# Side-chain swaps in an antibody Fv modelled against a winged helix-turn-helix protein

The target was a winged helix-turn-helix domain-containing protein.

Target sequence: MEFIKPRRKITYKERIQQIGELLNKYGEVSQIDLFKKWQITPHYIRTLLLYAKQVYTYAEYDEENGVLYIPERKQKGEASNE

Starting Fv, numbered sequentially along each chain: VH: EVQLVESGGGLVQPKGSLKLSCATSGFTFSDHSSHWVRQAPGKDLEWVARIRPKANGYATYYAASVKDRITISRDDSQSMLYLEMNSLRSEDTAMYYCVRGSNYIRYRPLNFWGQGTTLTVSS VL: EIQMTQTTSSLSASLGDRVTISCRASQDIKYNVNWYQQQPDGAVKLLIYYAAFLRSGVPSRFSGSGSGTDYSLTITNLEQEDIATYFCQQNRGDLLTFGGGTKLEIK

Co-folded model of the target and the binder:
Amino acid sequence: MEFIKPRRKITYKERIQQIGELLNKYGEVSQIDLFKKWQITPHYIRTLLLYAKQVYTYAEYDEENGVLYIPERKQKGEASNE
Amino acid sequence: EVQLVESGGGLVQPKGSLKLSCATSGFTFSDHSSHWVRQAPGKDLEWVARIRPKANGYATYYAASVKDRITISRDDSQSMLYLEMNSLRSEDTAMYYCVRGSNYIRYRPLNFWGQGTTLTVSS
Amino acid sequence: EIQMTQTTSSLSASLGDRVTISCRASQDIKYNVNWYQQQPDGAVKLLIYYAAFLRSGVPSRFSGSGSGTDYSLTITNLEQEDIATYFCQQNRGDLLTFGGGTKLEIK
């Protein structure tokens, strides 16, 4: 409810493209990463990640944890909360 | 099915020592951070300690109230978590929960809880 | 260390109601707050993490919101199983702390 709305002019297509860039650069992109980046609702982020999974067919989606990732590049260890 | 089963609680005299155990199953224990959380009778939940997985060097963290008296440790080969407690005081009387923390997935520090074991420090 | 305050220790509501439970941090925790449900028998489960993200399997009638130092948990369409004590907890730093809890009772 108190989440900051995204800046205007970022289109749905641009968000899917940016998700792909993050996915390819880091091997993964989480719902928390996108929340930090765009400060949009968790519901909208989930919609974007599910659609991105359809576009980037080499990736898998961990629905329980909200992470789109490339299976061969999955990292180990406890992640930072920074 | 994920399970965390605490044991080793009981009645201990002041300045005594005790080692709590937690047997885990149903998940890859070695991938997760692990925690102890306690709750004194009728009181709030209090986080006690964390130990991170091997990939993070088994780093440990302690609440200020228990630092230097308590040691968290783990045995990944047996999927066991431990809490060694020394110099026990009446304020250590509580239910002690074994708690699964996050693995690769961030922002989920306390995501599965055991049923707890009770430690009572007499007097 | 960061202190978490839940000023309402007890709350009564009717089935079907909407309730909101508040939590305040002693400093900006930048969404690093989680919400837990403790049932009367002592069982504890994670409901919400990072202020607003629902744990898988948690009913959508639960939601979290807030920013900075002020956060809240909202439950809509209250059901009998929601009788519990609700705790907020911060993990902004390496040392975790809980709020004092809010006991929810249904009339």

All structures and binding outcomes described here were computed rather than measured.

## Design 1: VH position 106

The first swap was R to Y at position 106 of VH, in CDR-H3, where the arginine formed a salt bridge with target D33 and lay against A79 and S80. Predicted binding stayed put, and the starting Fv remained the reference. The tyrosine rested on target N65, while VL Y31 and Y50 reached target Q39 and K36, respectively, perhaps offsetting the lost charge pair.

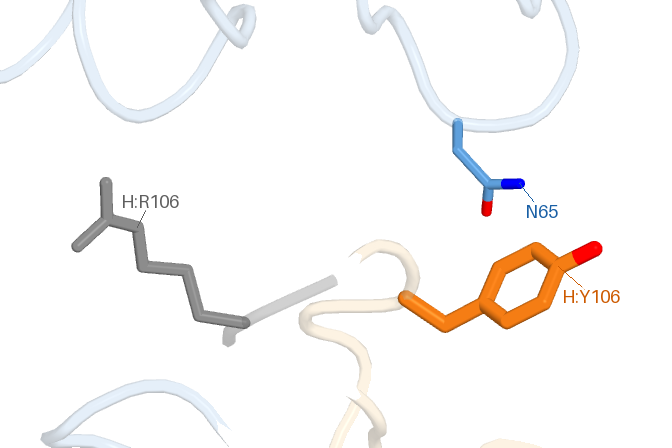
R to Y at VH position 106 beside target N65, with the old binder laid onto the new pose (old side chain gray, new orange, target residues blue). The close-ups each come from a single predicted structure, whose polar contacts are dashed; only those that persist from model to model count as bonds in the text.

## Design 2: VH position 53

The swap P to H at position 53 of VH replaced a CDR-H2 proline that sat against target G77 and E78. Modelled binding stayed level, and the proline was kept. In a shifted pose, the histidine hydrogen-bonded to the backbone of target E78, but VH R50 and S102 lost their bonds to that glutamate, suggesting an even trade.

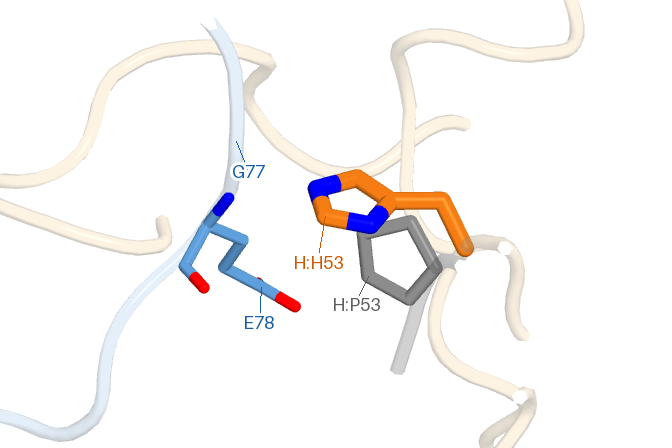
P to H at VH position 53, with target G77 and E78.

## Design 3: VH position 103 and VL position 53

This design combined N to S at position 103 of VH with F to Y at position 53 of VL. The CDR-H3 asparagine only grazed target G77, E78 and A79, whereas the CDR-L2 phenylalanine packed against target Q31, I32, F35, P42 and I45. Predicted affinity decreased sharply relative to the reference, and no reliable pose emerged. An added hydroxyl may have suited that largely nonpolar helical patch poorly, but neither swap was tested alone.

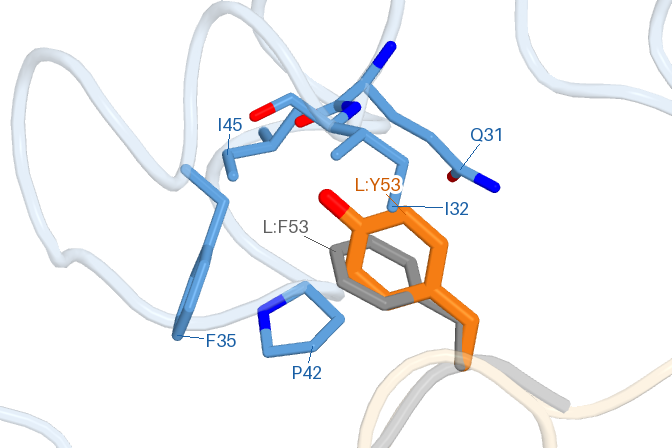
F to Y at VL position 53, laid onto the earlier pose, with target Q31, I32, F35, P42 and I45.

## Design 4: VH position 52

In CDR-H2, R to Y at position 52 of VH replaced an arginine that held target E78 by a salt bridge and a hydrogen bond to its backbone. Computed binding was about the same, so the reference stood. The tyrosine merely brushed target A79, but the pose shifted and VH N103, Y104 and Y107 engaged target N65, which may have compensated.

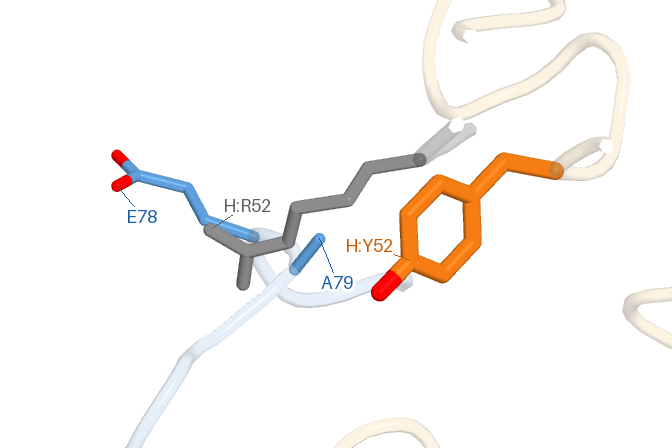
R to Y at VH position 52, with target E78 and A79.

## Design 5: VL position 92

The swap R to I at position 92 of VL changed a CDR-L3 residue in marginal contact with target N81. Predicted binding held level, and the swap was not retained. The isoleucine hydrogen-bonded to target N81 through its own backbone, suggesting that the side chain mattered little here.

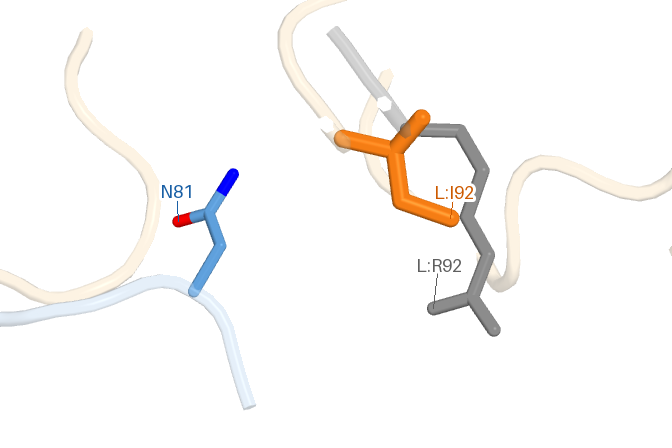
R to I at VL position 92, with target N81.

## Design 6: VH position 50

Another CDR-H2 arginine, also salt-bridged to target E78, was exchanged by R to Y at position 50 of VH. Expected affinity roughly matched the reference, which was kept. The tyrosine scarcely reached target E78, but VH R108 now lay against that glutamate and bonded to target N81, possibly covering the loss.

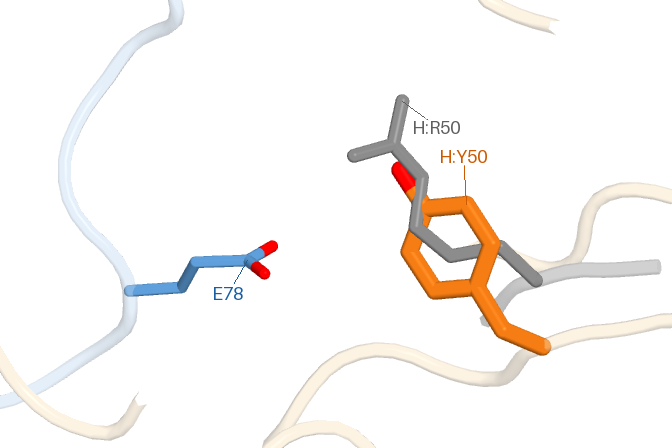
R to Y at VH position 50, with target E78.

## Design 7: VH position 56

The swap N to K at position 56 of VH altered a CDR-H2 asparagine that rested on target G77 and E78 and hydrogen-bonded to the latter's backbone. Modelled binding stayed put, and the asparagine remained. The lysine only skimmed target K76 and E78. As the pose shifted, new CDR-H3 contacts with target S30 and N65 may have made up the difference.

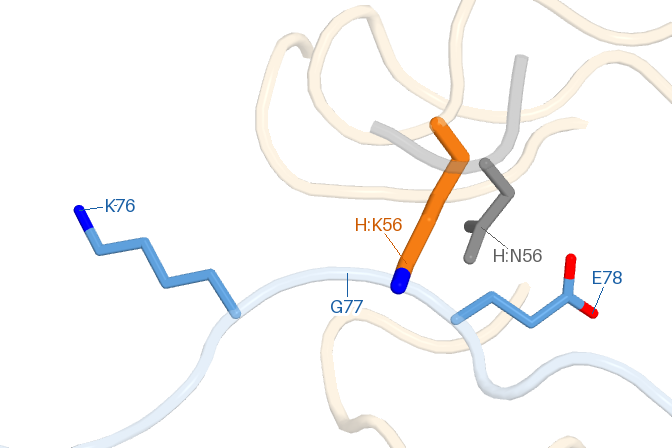
N to K at VH position 56, with target K76, G77 and E78.

## Design 8: VH position 102

In CDR-H3, S to K at position 102 of VH replaced a small residue hydrogen-bonded to target E78. Predicted binding dropped. The lysine lay against target E78 and bonded to N81 and the A79 backbone, while VH R52 lost its bond to the target E78 backbone. These contacts did not explain the decline, though confining a long, charged side chain may have been costly.

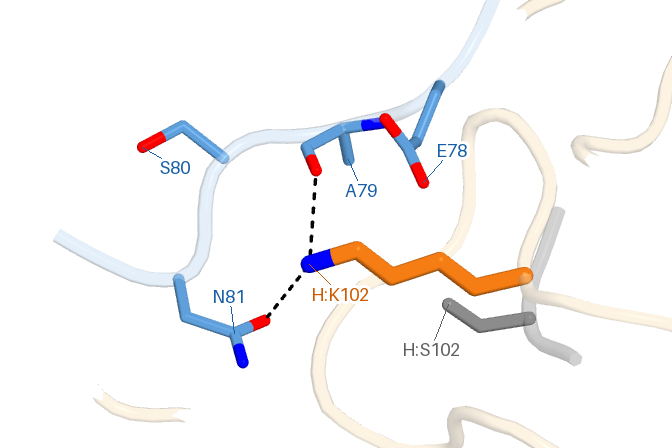
S to K at VH position 102, with target E78, A79, S80 and N81.

## Design 9: VL positions 53 and 91

Two VL swaps came together, F to V at position 53 and N to S at position 91. The phenylalanine covered the helical patch around target F35, and the CDR-L3 asparagine's backbone bonded to target N81. Computed affinity fell far below that of the reference, and the complex could not be modelled with confidence. Valine was probably too small to replace the ring, although the serine's share was unknown.

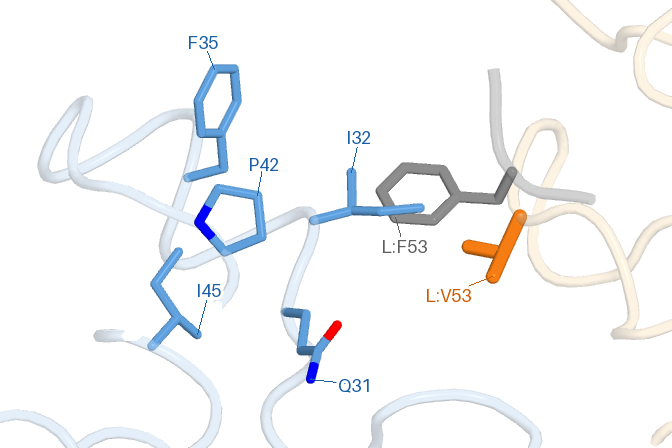
F to V at VL position 53, with target Q31, I32, F35, P42 and I45.

## Design 10: VL position 55

The swap R to Y at position 55 of VL replaced a CDR-L2 arginine that hardly met target E64. Predicted binding was essentially unchanged, and the starting Fv was still the reference. The tyrosine packed against and hydrogen-bonded to target E64, a gain perhaps cancelled when VH P53 and S102 lost contacts with target E78.

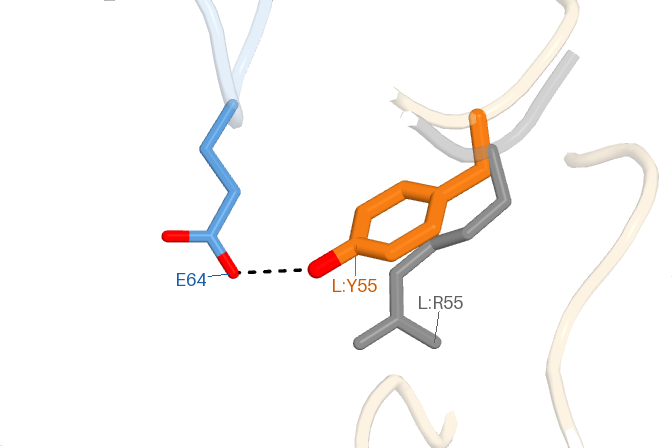
R to Y at VL position 55, with target E64.

## Design 11: VH positions 105 and 106

This design paired I to K at position 105 with R to Y at position 106, both in VH CDR-H3. The isoleucine lay against target N65 and V67, and the arginine engaged target D33, A79 and S80. Modelled binding rose, and the design became the reference.

In a shifted pose, VH K105 formed a salt bridge with target E28, hydrogen-bonded to Q75, paired backbones with G77 and touched A79. VH Y106 packed against target S30, I32 and D33 and hydrogen-bonded to the aspartate. Because the tyrosine alone had been neutral, the gain appeared to require the lysine, by itself or in combination. Its long, charged side chain could engage polar groups that isoleucine could not.

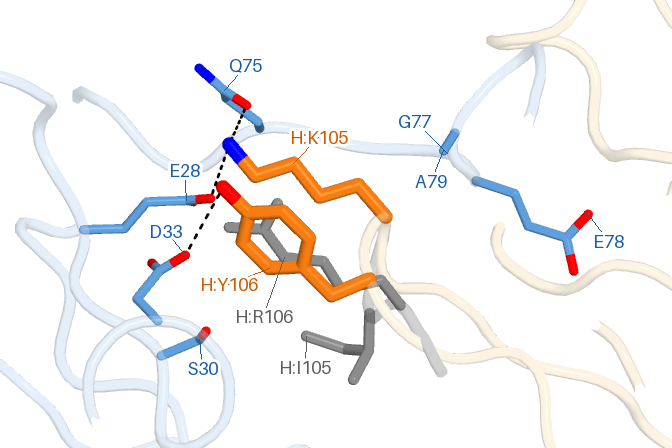
I to K at VH position 105 and R to Y at VH position 106, with target E28, S30, D33, Q75, G77, E78 and A79.

## Design 12: VH position 106 and VL position 53

Here Y to I at position 106 of VH accompanied F to V at position 53 of VL. The tyrosine contacted target S30, I32 and D33, and the phenylalanine target Q31, F35, P42 and I45. Predicted affinity decreased greatly relative to the reference, with no dependable pose. Trading both rings for smaller, branched side chains probably removed packing surface, but their effects could not be separated.

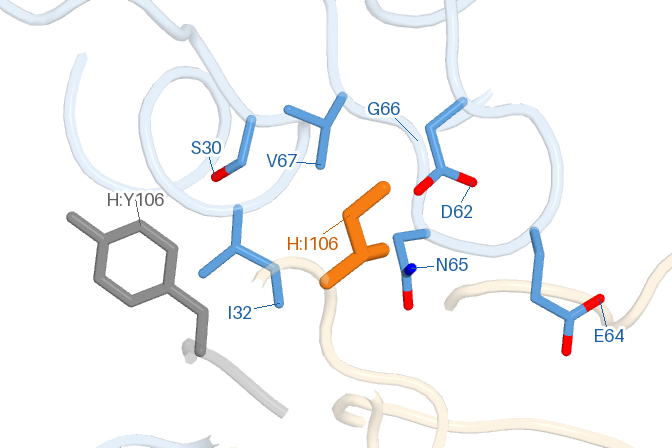
Y to I at VH position 106, laid onto the earlier pose, with target residues including S30, I32, N65 and V67.

## Design 13: VL position 50

In CDR-L2, Y to R at position 50 of VL replaced a ring resting on target I32 and F35. Computed binding went down steeply. No trustworthy pose was obtained, but a flexible, charged arginine was likely a poor substitute for an aromatic face against these hydrophobic residues.

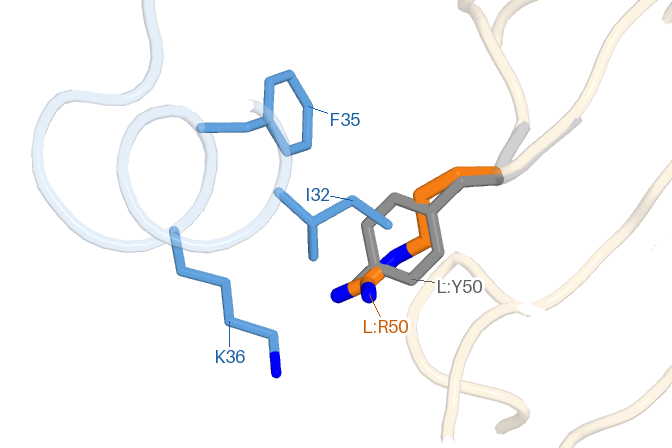
Y to R at VL position 50, laid onto the earlier pose, with target I32, F35 and K36.

## Design 14: VH position 52 and VL position 53

The swaps were R to S at position 52 of VH and F to P at position 53 of VL. The arginine bonded to target E78 and the A79 backbone, and the phenylalanine covered target Q31, F35, P42 and I45. Predicted binding dropped. The serine only grazed target E78, the proline retained just target P42, and VL Y49 lost its hydrogen bond to target Q31. Since VH R52 had been dispensable in design 4, the missing ring seemed the likelier cause, though this was not isolated.

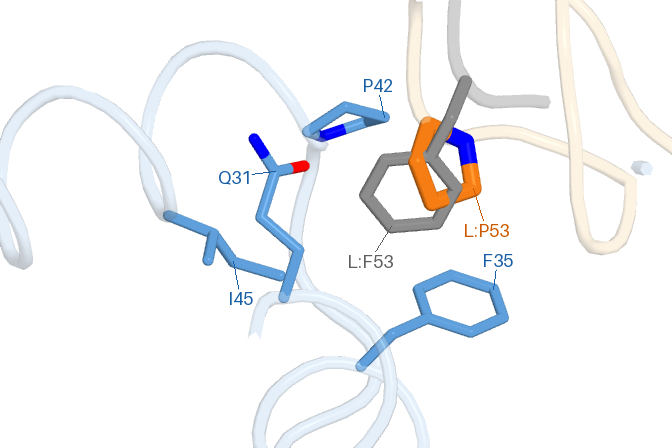
F to P at VL position 53, with target Q31, F35, P42 and I45.

## Design 15: VL position 52

The swap A to V at position 52 of VL enlarged a CDR-L2 residue that just reached target P42. Expected affinity increased, and the valine joined VH K105 and Y106 in the reference. It packed against target F35 and P42, so its extra methyl groups probably extended coverage of the nonpolar patch. VL Y31 and N91 also gained hydrogen bonds to target Q39 and N81, respectively.

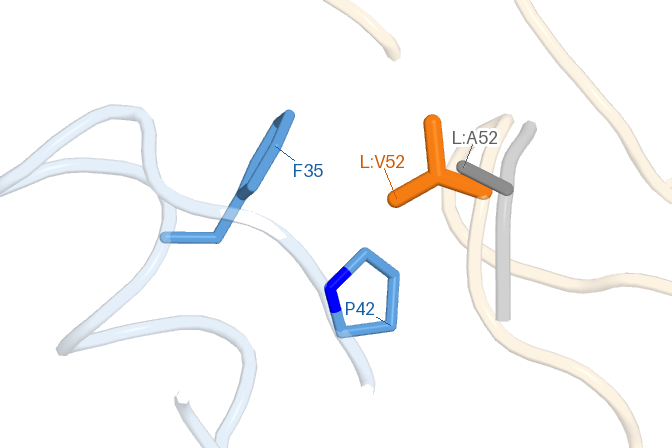
A to V at VL position 52, with target F35 and P42.

## Design 16: VH position 105

The swap K to R at position 105 of VH replaced a lysine that, in the current reference, packed only against target A79. Predicted binding stayed put, and the lysine was kept. The arginine formed a salt bridge with target E28 and bonded to Q75 and the A79 backbone. These added contacts brought no evident benefit, suggesting that either long, basic residue sufficed.

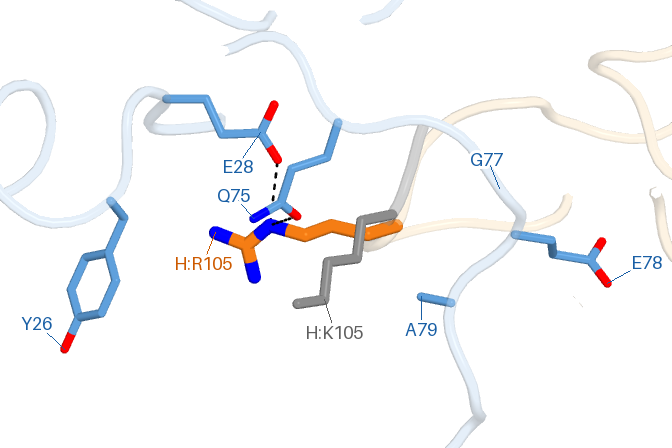
K to R at VH position 105, with target Y26, E28, Q75, G77, E78 and A79.

## Design 17: VL position 32

In CDR-L1, N to K at position 32 of VL lengthened a residue in glancing contact with target N81. Modelled binding rose, and this design became the reference. The lysine hydrogen-bonded to the backbone of target N81, probably helped by its longer reach, while VL N91 lost its bond to that residue. New contacts from VH S33 and P53 to target E78, and from VH S102 to target N65, may also have contributed.

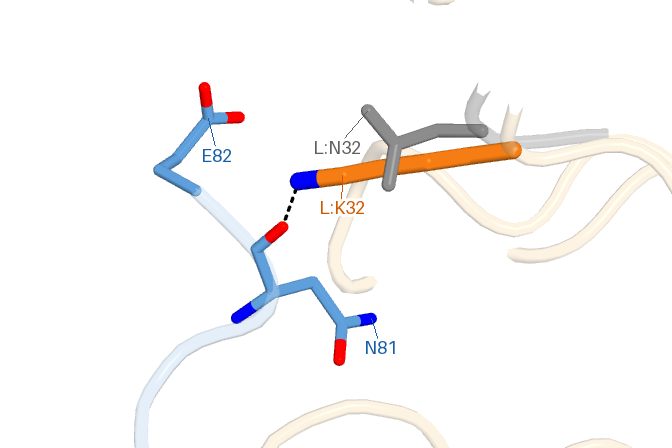
N to K at VL position 32, with target N81 and E82.

## The resulting Fv and the target's preferences

Design 17 was the best overall and was predicted, with a confident interface, to bind far better than the starting Fv. It carried VH K105 and Y106 together with VL K32 and V52.

Final Fv: VH: EVQLVESGGGLVQPKGSLKLSCATSGFTFSDHSSHWVRQAPGKDLEWVARIRPKANGYATYYAASVKDRITISRDDSQSMLYLEMNSLRSEDTAMYYCVRGSNYKYYRPLNFWGQGTTLTVSS VL: EIQMTQTTSSLSASLGDRVTISCRASQDIKYKVNWYQQQPDGAVKLLIYYAVFLRSGVPSRFSGSGSGTDYSLTITNLEQEDIATYFCQQNRGDLLTFGGGTKLEIK

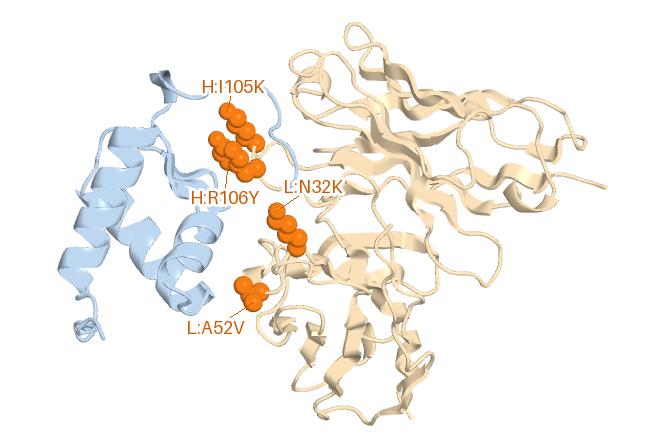
The whole final complex, with the target pale blue, the binder pale orange and side chains that differ from the start as orange spheres.

The predictions favored aromatic and nonpolar coverage of the helical patch at target I32, F35, P42 and I45, supplied by rings at VL positions 50 and 53 and a valine at VL position 52. Arginine at VL position 50 was strongly disfavored. Every design that replaced VL F53 also fared worse, although each carried a second swap.

Along the target loop from Q75 to E82, the predictions favored long, basic side chains: lysine or arginine at VH position 105, tested alongside VH Y106, and lysine at VL position 32 to reach the target backbone. Single swaps in CDR-H2 around target E78 made little difference, apparently because other contacts rearranged. Positive charge did not help everywhere, as lysine was neutral at VH position 56 and unfavorable at VH position 102. The favored binder therefore kept that small serine, placed its new basic residues selectively and preserved the CDR-L2 rings.